Mutating a helical minibinder against bacterial ribosomal protein uS10

The starting design was an 88-residue helical minibinder set against uS10, a protein of the bacterial small ribosomal subunit. All structures and binding changes here came from a model's predictions for each variant, and none was measured.

Target sequence: MATKVPKKTKTSSKAKAAEEATAKLRIRVMAYESKILDLSVKQIIDTALRYDAKIQGPIPLPTEIKKYTVNRAAFVYKNAREQFEMRIHKRLIDILNPSAKVIEALTNMSLPSGVNIDVKMI

Starting design: GEDEDEDVAREAFRMLKLLLALKAKIHARNNGMSPSKLESLLAELKRATSPEEAIRWYASKFGDGYEVERAYRRIRRYIRAASEDEDQ

Computed backbone of the complex, before any changes:
Amino acid sequence: MATKVPKKTKTSSKAKAAEEATAKLRIRVMAYESKILDLSVKQIIDTALRYDAKIQGPIPLPTEIKKYTVNRAAFVYKNAREQFEMRIHKRLIDILNPSAKVIEALTNMSLPSGVNIDVKMI
Amino acid sequence: GEDEDEDVAREAFRMLKLLLALKAKIHARNNGMSPSKLESLLAELKRATSPEEAIRWYASKFGDGYEVERAYRRIRRYIRAASEDEDQ
């Protein structure tokens, strides 16, 4: 006598319900050097793929430019100004439906210095 | 039903703790936090016994409780949907 099966709410289609009920681990990777950025992106992607994760990206994001003005008080010449420009290169990686293994692997991963990372679950 | 709701909540809390640990390590890396301070923060996180406690802890340390609370709700929805698909 089978008296157990719990009631389930069904969507119009199981395939569509699974697609709509997704979670993304969104990773933004930023660096002043594109070489280090690309290396870090590859490391993240390789780590995720090792645990059979699905990935979207890497998507290049607009480069952020920071400008600096050095005050003329540090120079003999009046009104002398120097402007420095720092470019922050950015990439976006989405890991679809991340497993606990993937999150742990990312936590234990060693990344090159000079790379900033931000993660968000969406 | 009821058993699935408890299982979903348990798994979602486990995933939340893993996510918060990842976010804490990233913050430590970005701000040059000492390894011993990071270890202390992770120990505090480990002691959390509910999602509400873990989220409040994170907000108190990093000021981003709103985003994390939404992340928790998203994780719950995903895990619930995934558990329904496993009934193949």

The binder's first helix supplied most of the interface. Its Met15, Leu18 and Leu22 lay along the target helix running from Ala100 to Thr107, while its Lys23, Lys25, Arg29 and Asn30 hydrogen-bonded to the target's backbone between Thr107 and Val119. The binder's fourth helix covered the end of the target's last strand, Lys120 to Ile122, and reached target Ala23 and Asn97. Each variant was compared with the parent sequence, meaning the best design up to that point.

The L18W, N30S variant was predicted to bind far less avidly than the parent sequence. Leu18 had rested against target Ala100, Ile103 and Glu104, and Asn30 had touched target Asn116 and hydrogen-bonded to the backbone of Ile117. The variant could not be placed reliably, so its contacts were unknown. Tryptophan may have crowded the helix, or serine may have been too short to reach the strand.

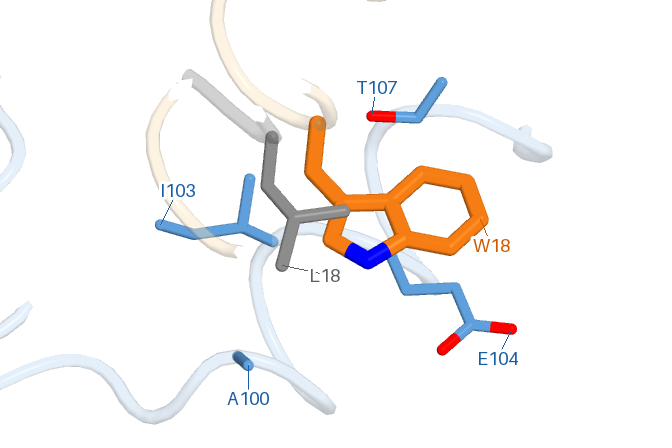
L18W near target Ala100, Ile103, Glu104 and Thr107, with the old side chain gray, the new one orange and target residues blue. Each close-up shows one of several predicted models, with close polar atoms joined by dashes; the description keeps to bonds found in a majority of the models.

For G1Y with L19W, predicted binding deteriorated. Binder position 1 had no lasting contact as either residue. Trp19 extended leucine's contact with target Met121 to Leu25, Val119 and Lys120, and binder Lys25 gained a hydrogen bond to the backbone of target Met109. However, binder Leu22 and Lys23 lost their holds on target Val119, and Asn30 left target Asn116. The large ring may have made room for itself at its neighbors' expense.

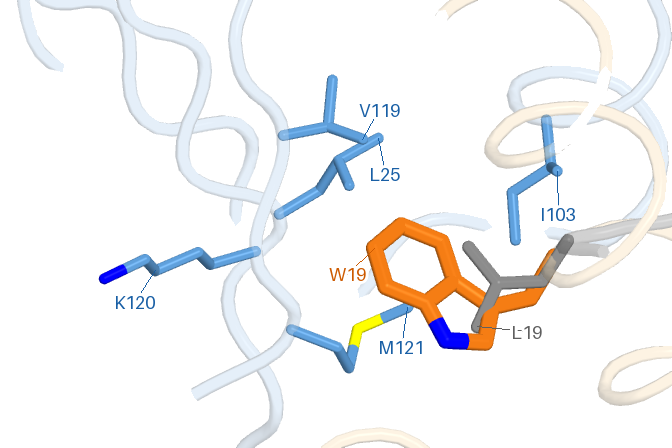
L19W beside target Leu25, Val119, Lys120 and Met121.

Modeled next were A71D and Y78L, which appeared to enhance binding. Asp71 kept alanine's contact with target Met121 and added a hydrogen bond to its backbone. Leu78 retained tyrosine's contacts with target Ala23 and Asn97 and also met Pro98, a nonpolar ring well suited to leucine. Target Met121 gained binder Arg74 as a neighbor and lost Leu19. Either mutation could have helped, and both entered the parent sequence.

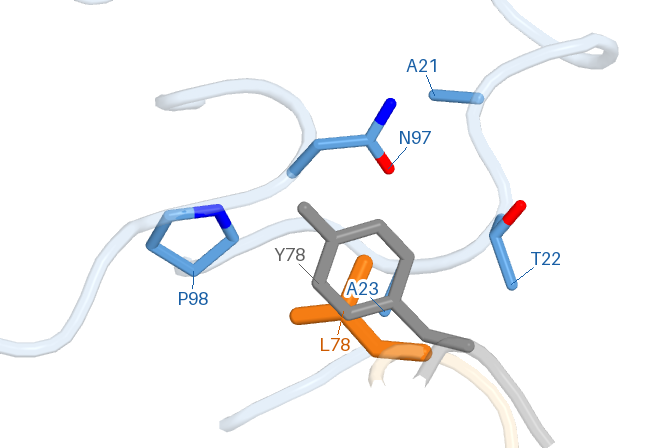
Y78L among target Ala23, Asn97 and Pro98.

With M15V and R74W in the binder, expected binding worsened sharply. Met15 had lain over target Ser99, Ala100 and Ile103, and Arg74 against target Met121 and Ile122. No dependable arrangement of the complex emerged. Valine's shorter reach and tryptophan's bulk were both plausible causes.

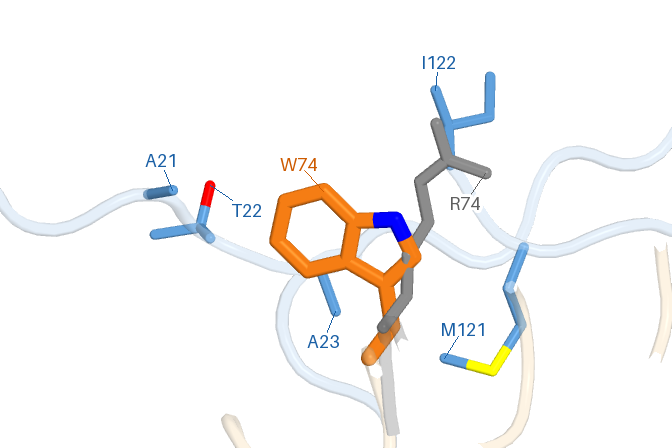
R74W near target Ala23, Met121 and Ile122.

The R29L, E67R variant was expected to bind about as well as the parent sequence, which stayed in place. Leu29 still touched target Leu111 but could not make arginine's hydrogen bonds to the backbone of Leu111, Pro112 and Val115. Arg67 remained against target Lys120 and formed a salt bridge with Asp118. The gain may have offset the loss, or neither may have mattered much.

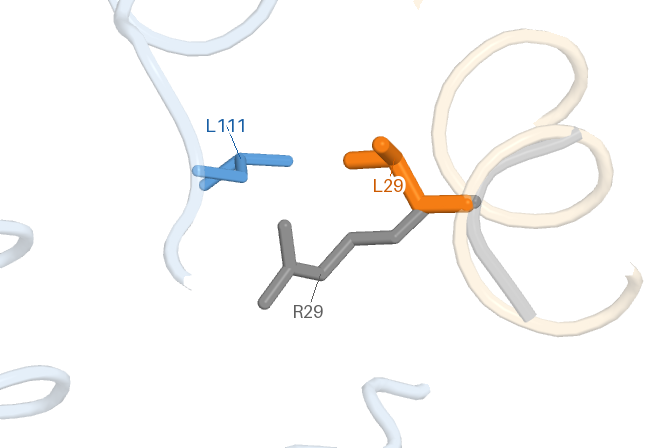
R29L beside target Leu111, with the old binder superimposed on the new pose.

For M15L with L78T, modeled binding deteriorated greatly. Leu15 kept only target Ala100, giving up Ser99 and Ile103. Thr78 left target Asn97 and Pro98, instead touching target Thr22 and Ala23 and hydrogen-bonding to the backbone of Ala21 and Ala23. Binder Arg74 gained a hydrogen bond to target Met121, while Glu67 approached the similarly charged target Asp118. The new hydrogen bonds apparently did not repay the lost coverage between target Asn97 and Ile103.

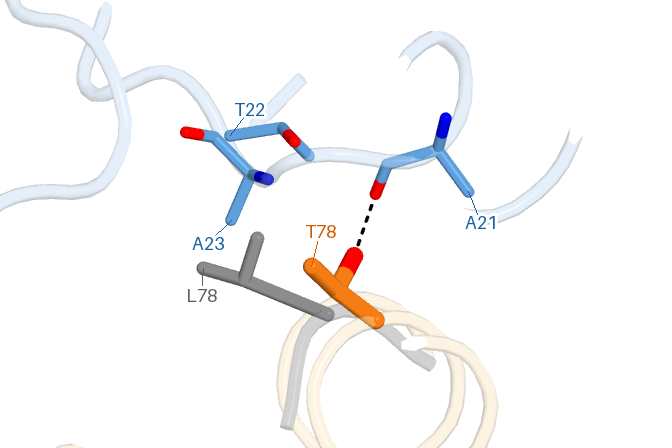
L78T beside target Ala21, Thr22 and Ala23, with the old binder superimposed on the new pose.

In the model, M15H with R77K appeared to impair binding. His15 kept methionine's contacts and added a hydrogen bond to the backbone of target Pro98. Lys77 still touched target Thr22, as binder Ala81 now did, but lacked the hydrogen bond that Arg77 had been making to its backbone. The contacts did not clearly explain the decline, though polar histidine may have suited target Ala100 and Ile103 less well than methionine.

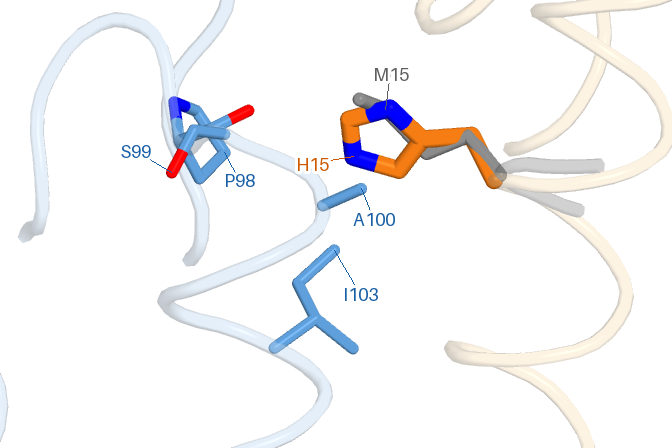
M15H against target Pro98, Ser99, Ala100 and Ile103.

With R77L and L78K, the predicted verdict on binding was a decline. Leu77 lost arginine's hold on target Thr22 and only grazed target Ala21. Lys78 stayed against target Ala23 and Asn97 but exchanged leucine's nonpolar contact with Pro98 for a hydrogen bond to its backbone. Binder Leu19 regained target Met121. Drawing a charged group out of water at position 78 may have cost more than the bond returned.

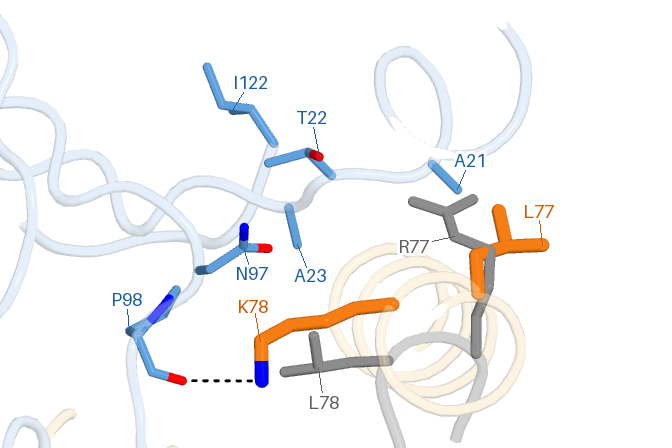
L78K and R77L near target Ala21, Thr22, Ala23, Asn97 and Pro98.

The I26A, R74V variant was predicted to bind more avidly than the parent sequence. Ala26 kept target Ile117 but gave up isoleucine's contact with Val119. Val74 retained target Met121 and Ile122 and added target Ala23, a nonpolar group of residues that plausibly preferred a compact hydrocarbon to arginine. Binder Leu19 met target Met121 and Ala81 met target Thr22, although Glu67 sat close to the negative charge of target Asp118. The smaller side chains may have let the helices settle more snugly. Their contributions could not be separated, and both were carried forward.

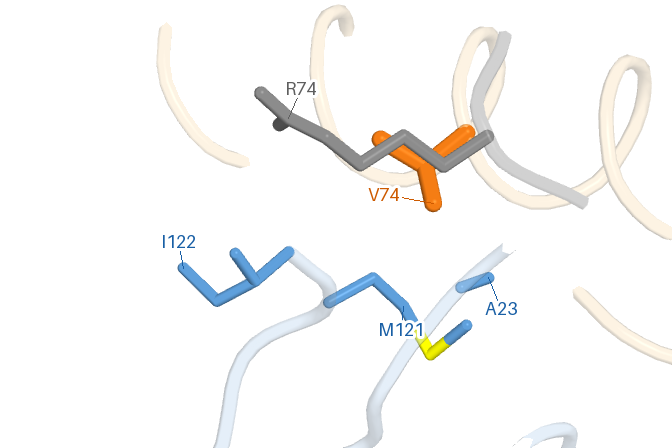
R74V among target Ala23, Met121 and Ile122.

For L19F with R77A, computed binding persisted essentially unchanged, and the parent sequence was kept. Phe19 reached target Leu25, Val119 and Lys120 as well as Met121, as tryptophan had, but without dislodging its neighbors from Val119. Ala77 let go of target Thr22, and binder Glu67 moved away from target Asp118. Arginine's hydrogen bond at position 77 thus seemed dispensable, at least alongside Phe19.

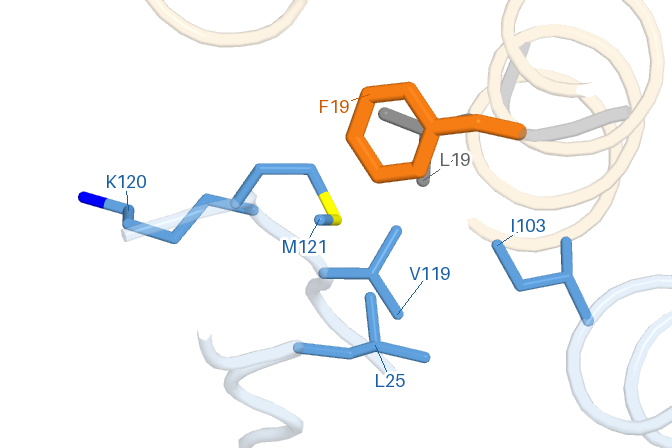
L19F beside target Leu25, Val119, Lys120 and Met121.

The next model carried L19I and K23L, and it suggested severely impaired binding. Ile19 kept target Met121 and added Ile103, and binder Glu67 again left target Asp118. Leu23 still touched target Val119 but lost lysine's hydrogen bond to its backbone. Covering a strand's polar edge with a side chain unable to bond to it may have been costly, though isoleucine's shape could also have contributed.

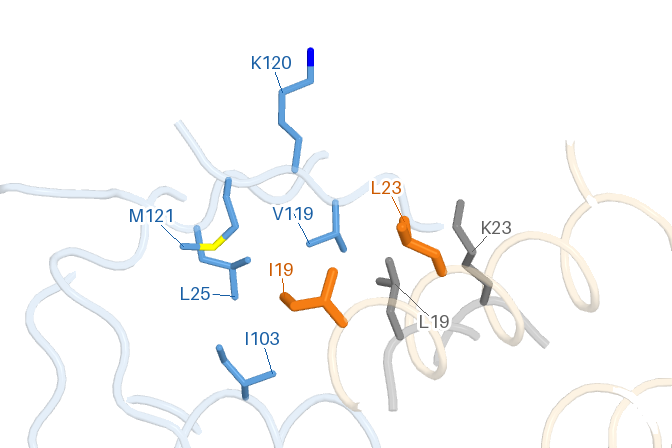
L19I and K23L near target Leu25, Ile103, Val119 and Met121.

With L18D and A81G in the binder, expected binding worsened. Asp18 lost target Ala100, stayed against Ile103 and brought its negative charge close to that of Glu104, while its backbone hydrogen-bonded to target Thr107. Gly81 lost alanine's contact with target Thr22. Charge repulsion was a likely contributor, and glycine may also have loosened the fourth helix.

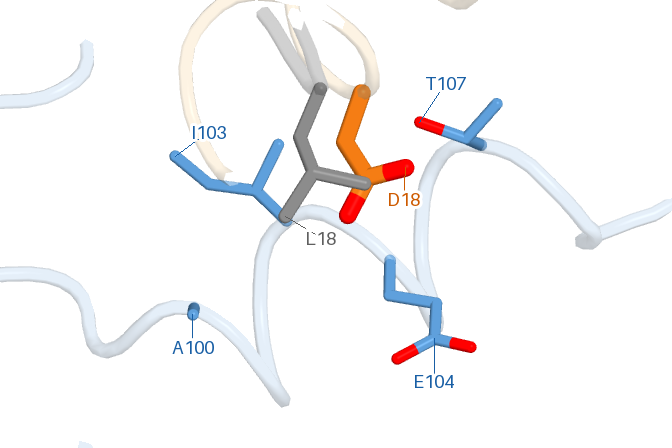
L18D near target Ala100, Ile103, Glu104 and Thr107.

The M15A, I75L variant was predicted to bind less avidly than the parent sequence. Ala15 made no lasting contact where methionine had covered target Ser99, Ala100 and Ile103, whereas Leu75 met target Met121 just as isoleucine had. The backbone of binder Leu18 gained a hydrogen bond to target Thr107, and Ala81 left target Thr22. The vacated patch at position 15 was the more probable cause.

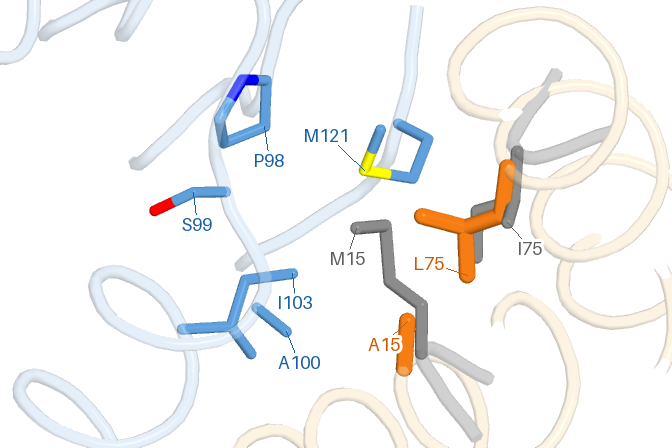
M15A and I75L near target Ser99, Ala100, Ile103 and Met121.

For L22T with R77F, predicted binding fell steeply. Leu22 had bridged the target's helix and strand through Leu106, Thr107 and Val119. Thr22 of the binder kept target Val119 and hydrogen-bonded to Thr107 but lost Leu106. Phe77 traded target Thr22 for target Ala21. The binder shifted, with Met15 leaving target Ser99 and both Met15 and Leu18 leaving target Ile103. A small polar side chain probably could not hold this central nonpolar site.

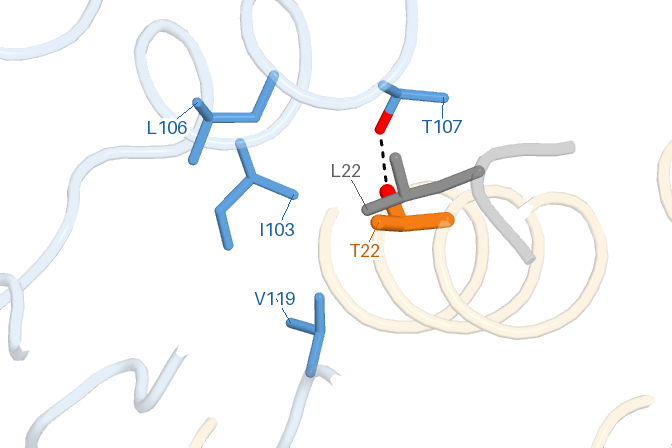
L22T among target Ile103, Leu106, Thr107 and Val119.

When modeled, L18I with V74L appeared to leave binding unaffected, and the parent sequence was retained. Ile18 kept target Ile103 and Glu104 but lost Ala100, and Leu74 kept target Met121 and Ile122 but lost target Ala23. Binder Met15 reached target Pro98, while Arg77 lost its hydrogen bond to target Thr22. Both positions seemed to accept another medium-sized aliphatic residue.

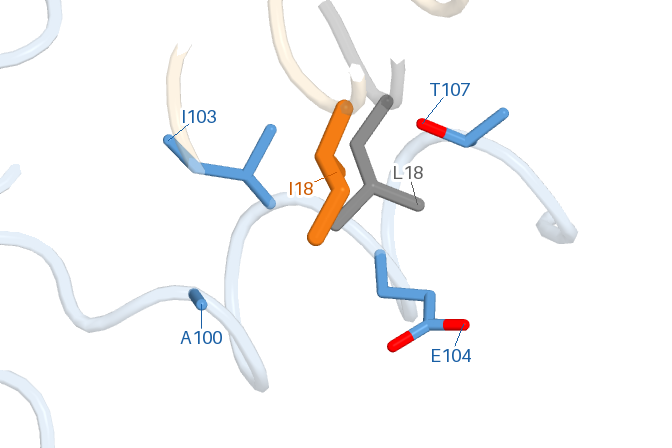
L18I against target Ile103 and Glu104, with Ala100 nearby.

With L22I and K23R, the computed verdict on binding was a large loss. Ile22 met the same target residues as leucine, and Arg23 kept lysine's contact and hydrogen bond with target Val119. Nearby, binder Met15 lost target Ser99, Leu18 lost target Ala100, and Leu19 moved from target Met121 to Val119. A new salt bridge from binder Arg14 to target Glu104 and a hydrogen bond from the Leu18 backbone to target Thr107 did not compensate. The mutated residues' own contacts did not explain the loss, but their altered shapes may have reseated the helix.

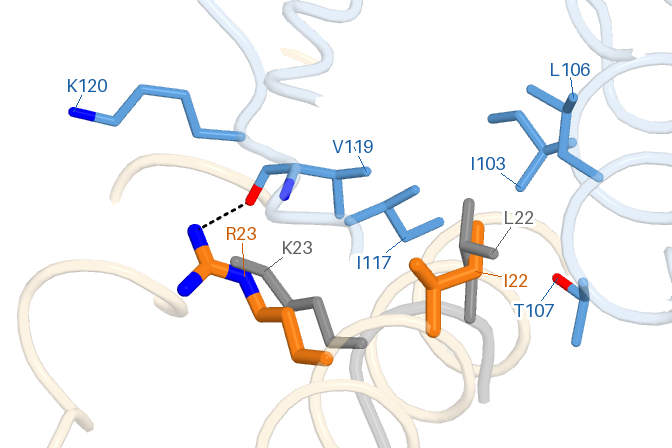
L22I and K23R near target Leu106, Thr107 and Val119.

The A21N, R29F variant was predicted to bind less avidly than the parent sequence. Binder position 21 only brushed target Thr107 as either residue. Phe29 spread over target Leu111, Pro112, Ser113 and Val115 but gave up arginine's hydrogen bonds to that loop. Leu29 had shed the same bonds without a net penalty when paired with Arg67, so the missing salt bridge, the ring's bulk or asparagine's weaker helix preference might have made the difference.

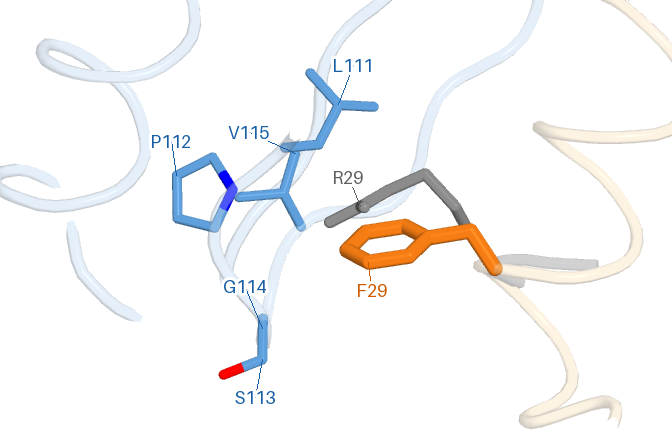
R29F against target Leu111, Pro112, Ser113 and Val115.

The best design overall carried I26A, A71D, R74V and Y78L. It had a confidently modeled interface and was predicted to bind far better than the starting design.

Final design: GEDEDEDVAREAFRMLKLLLALKAKAHARNNGMSPSKLESLLAELKRATSPEEAIRWYASKFGDGYEVERDYRVIRRLIRAASEDEDQ

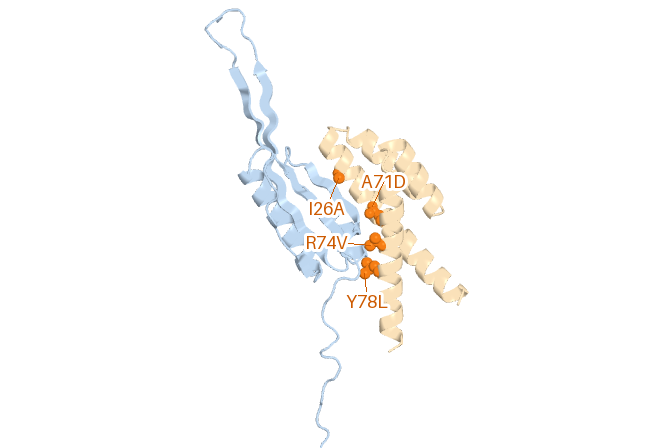
The final complex, with the target pale blue, the binder pale orange and the side chains that differ from the start shown as orange spheres.

Because mutations came in pairs, each positional preference was an inference. On the binder's first helix, the predictions favored a long, flexible methionine at 15 over target Ala100 and Ile103, leucine or isoleucine at 18, leucine or phenylalanine at 19, and leucine at 22 between target Leu106 and Val119. They favored lysine at 23 and asparagine at 30 for bonding to the target's strand, with arginine at 29 a reasonable partner for the loop backbone and a small alanine sufficient at 26. On the fourth helix, they favored aspartate at 71 to bond with the backbone of target Met121, valine or leucine at 74 against Met121 and Ile122, and leucine at 78 beside target Pro98.

The predictions argued against tryptophan at binder positions 18, 19 and 74, negative charge near target Glu104, polar residues at binder positions 15, 22 and 78, and even conservative swaps at 15, 22 and 23. Extra hydrogen bonds seldom made up for a disturbed nonpolar fit.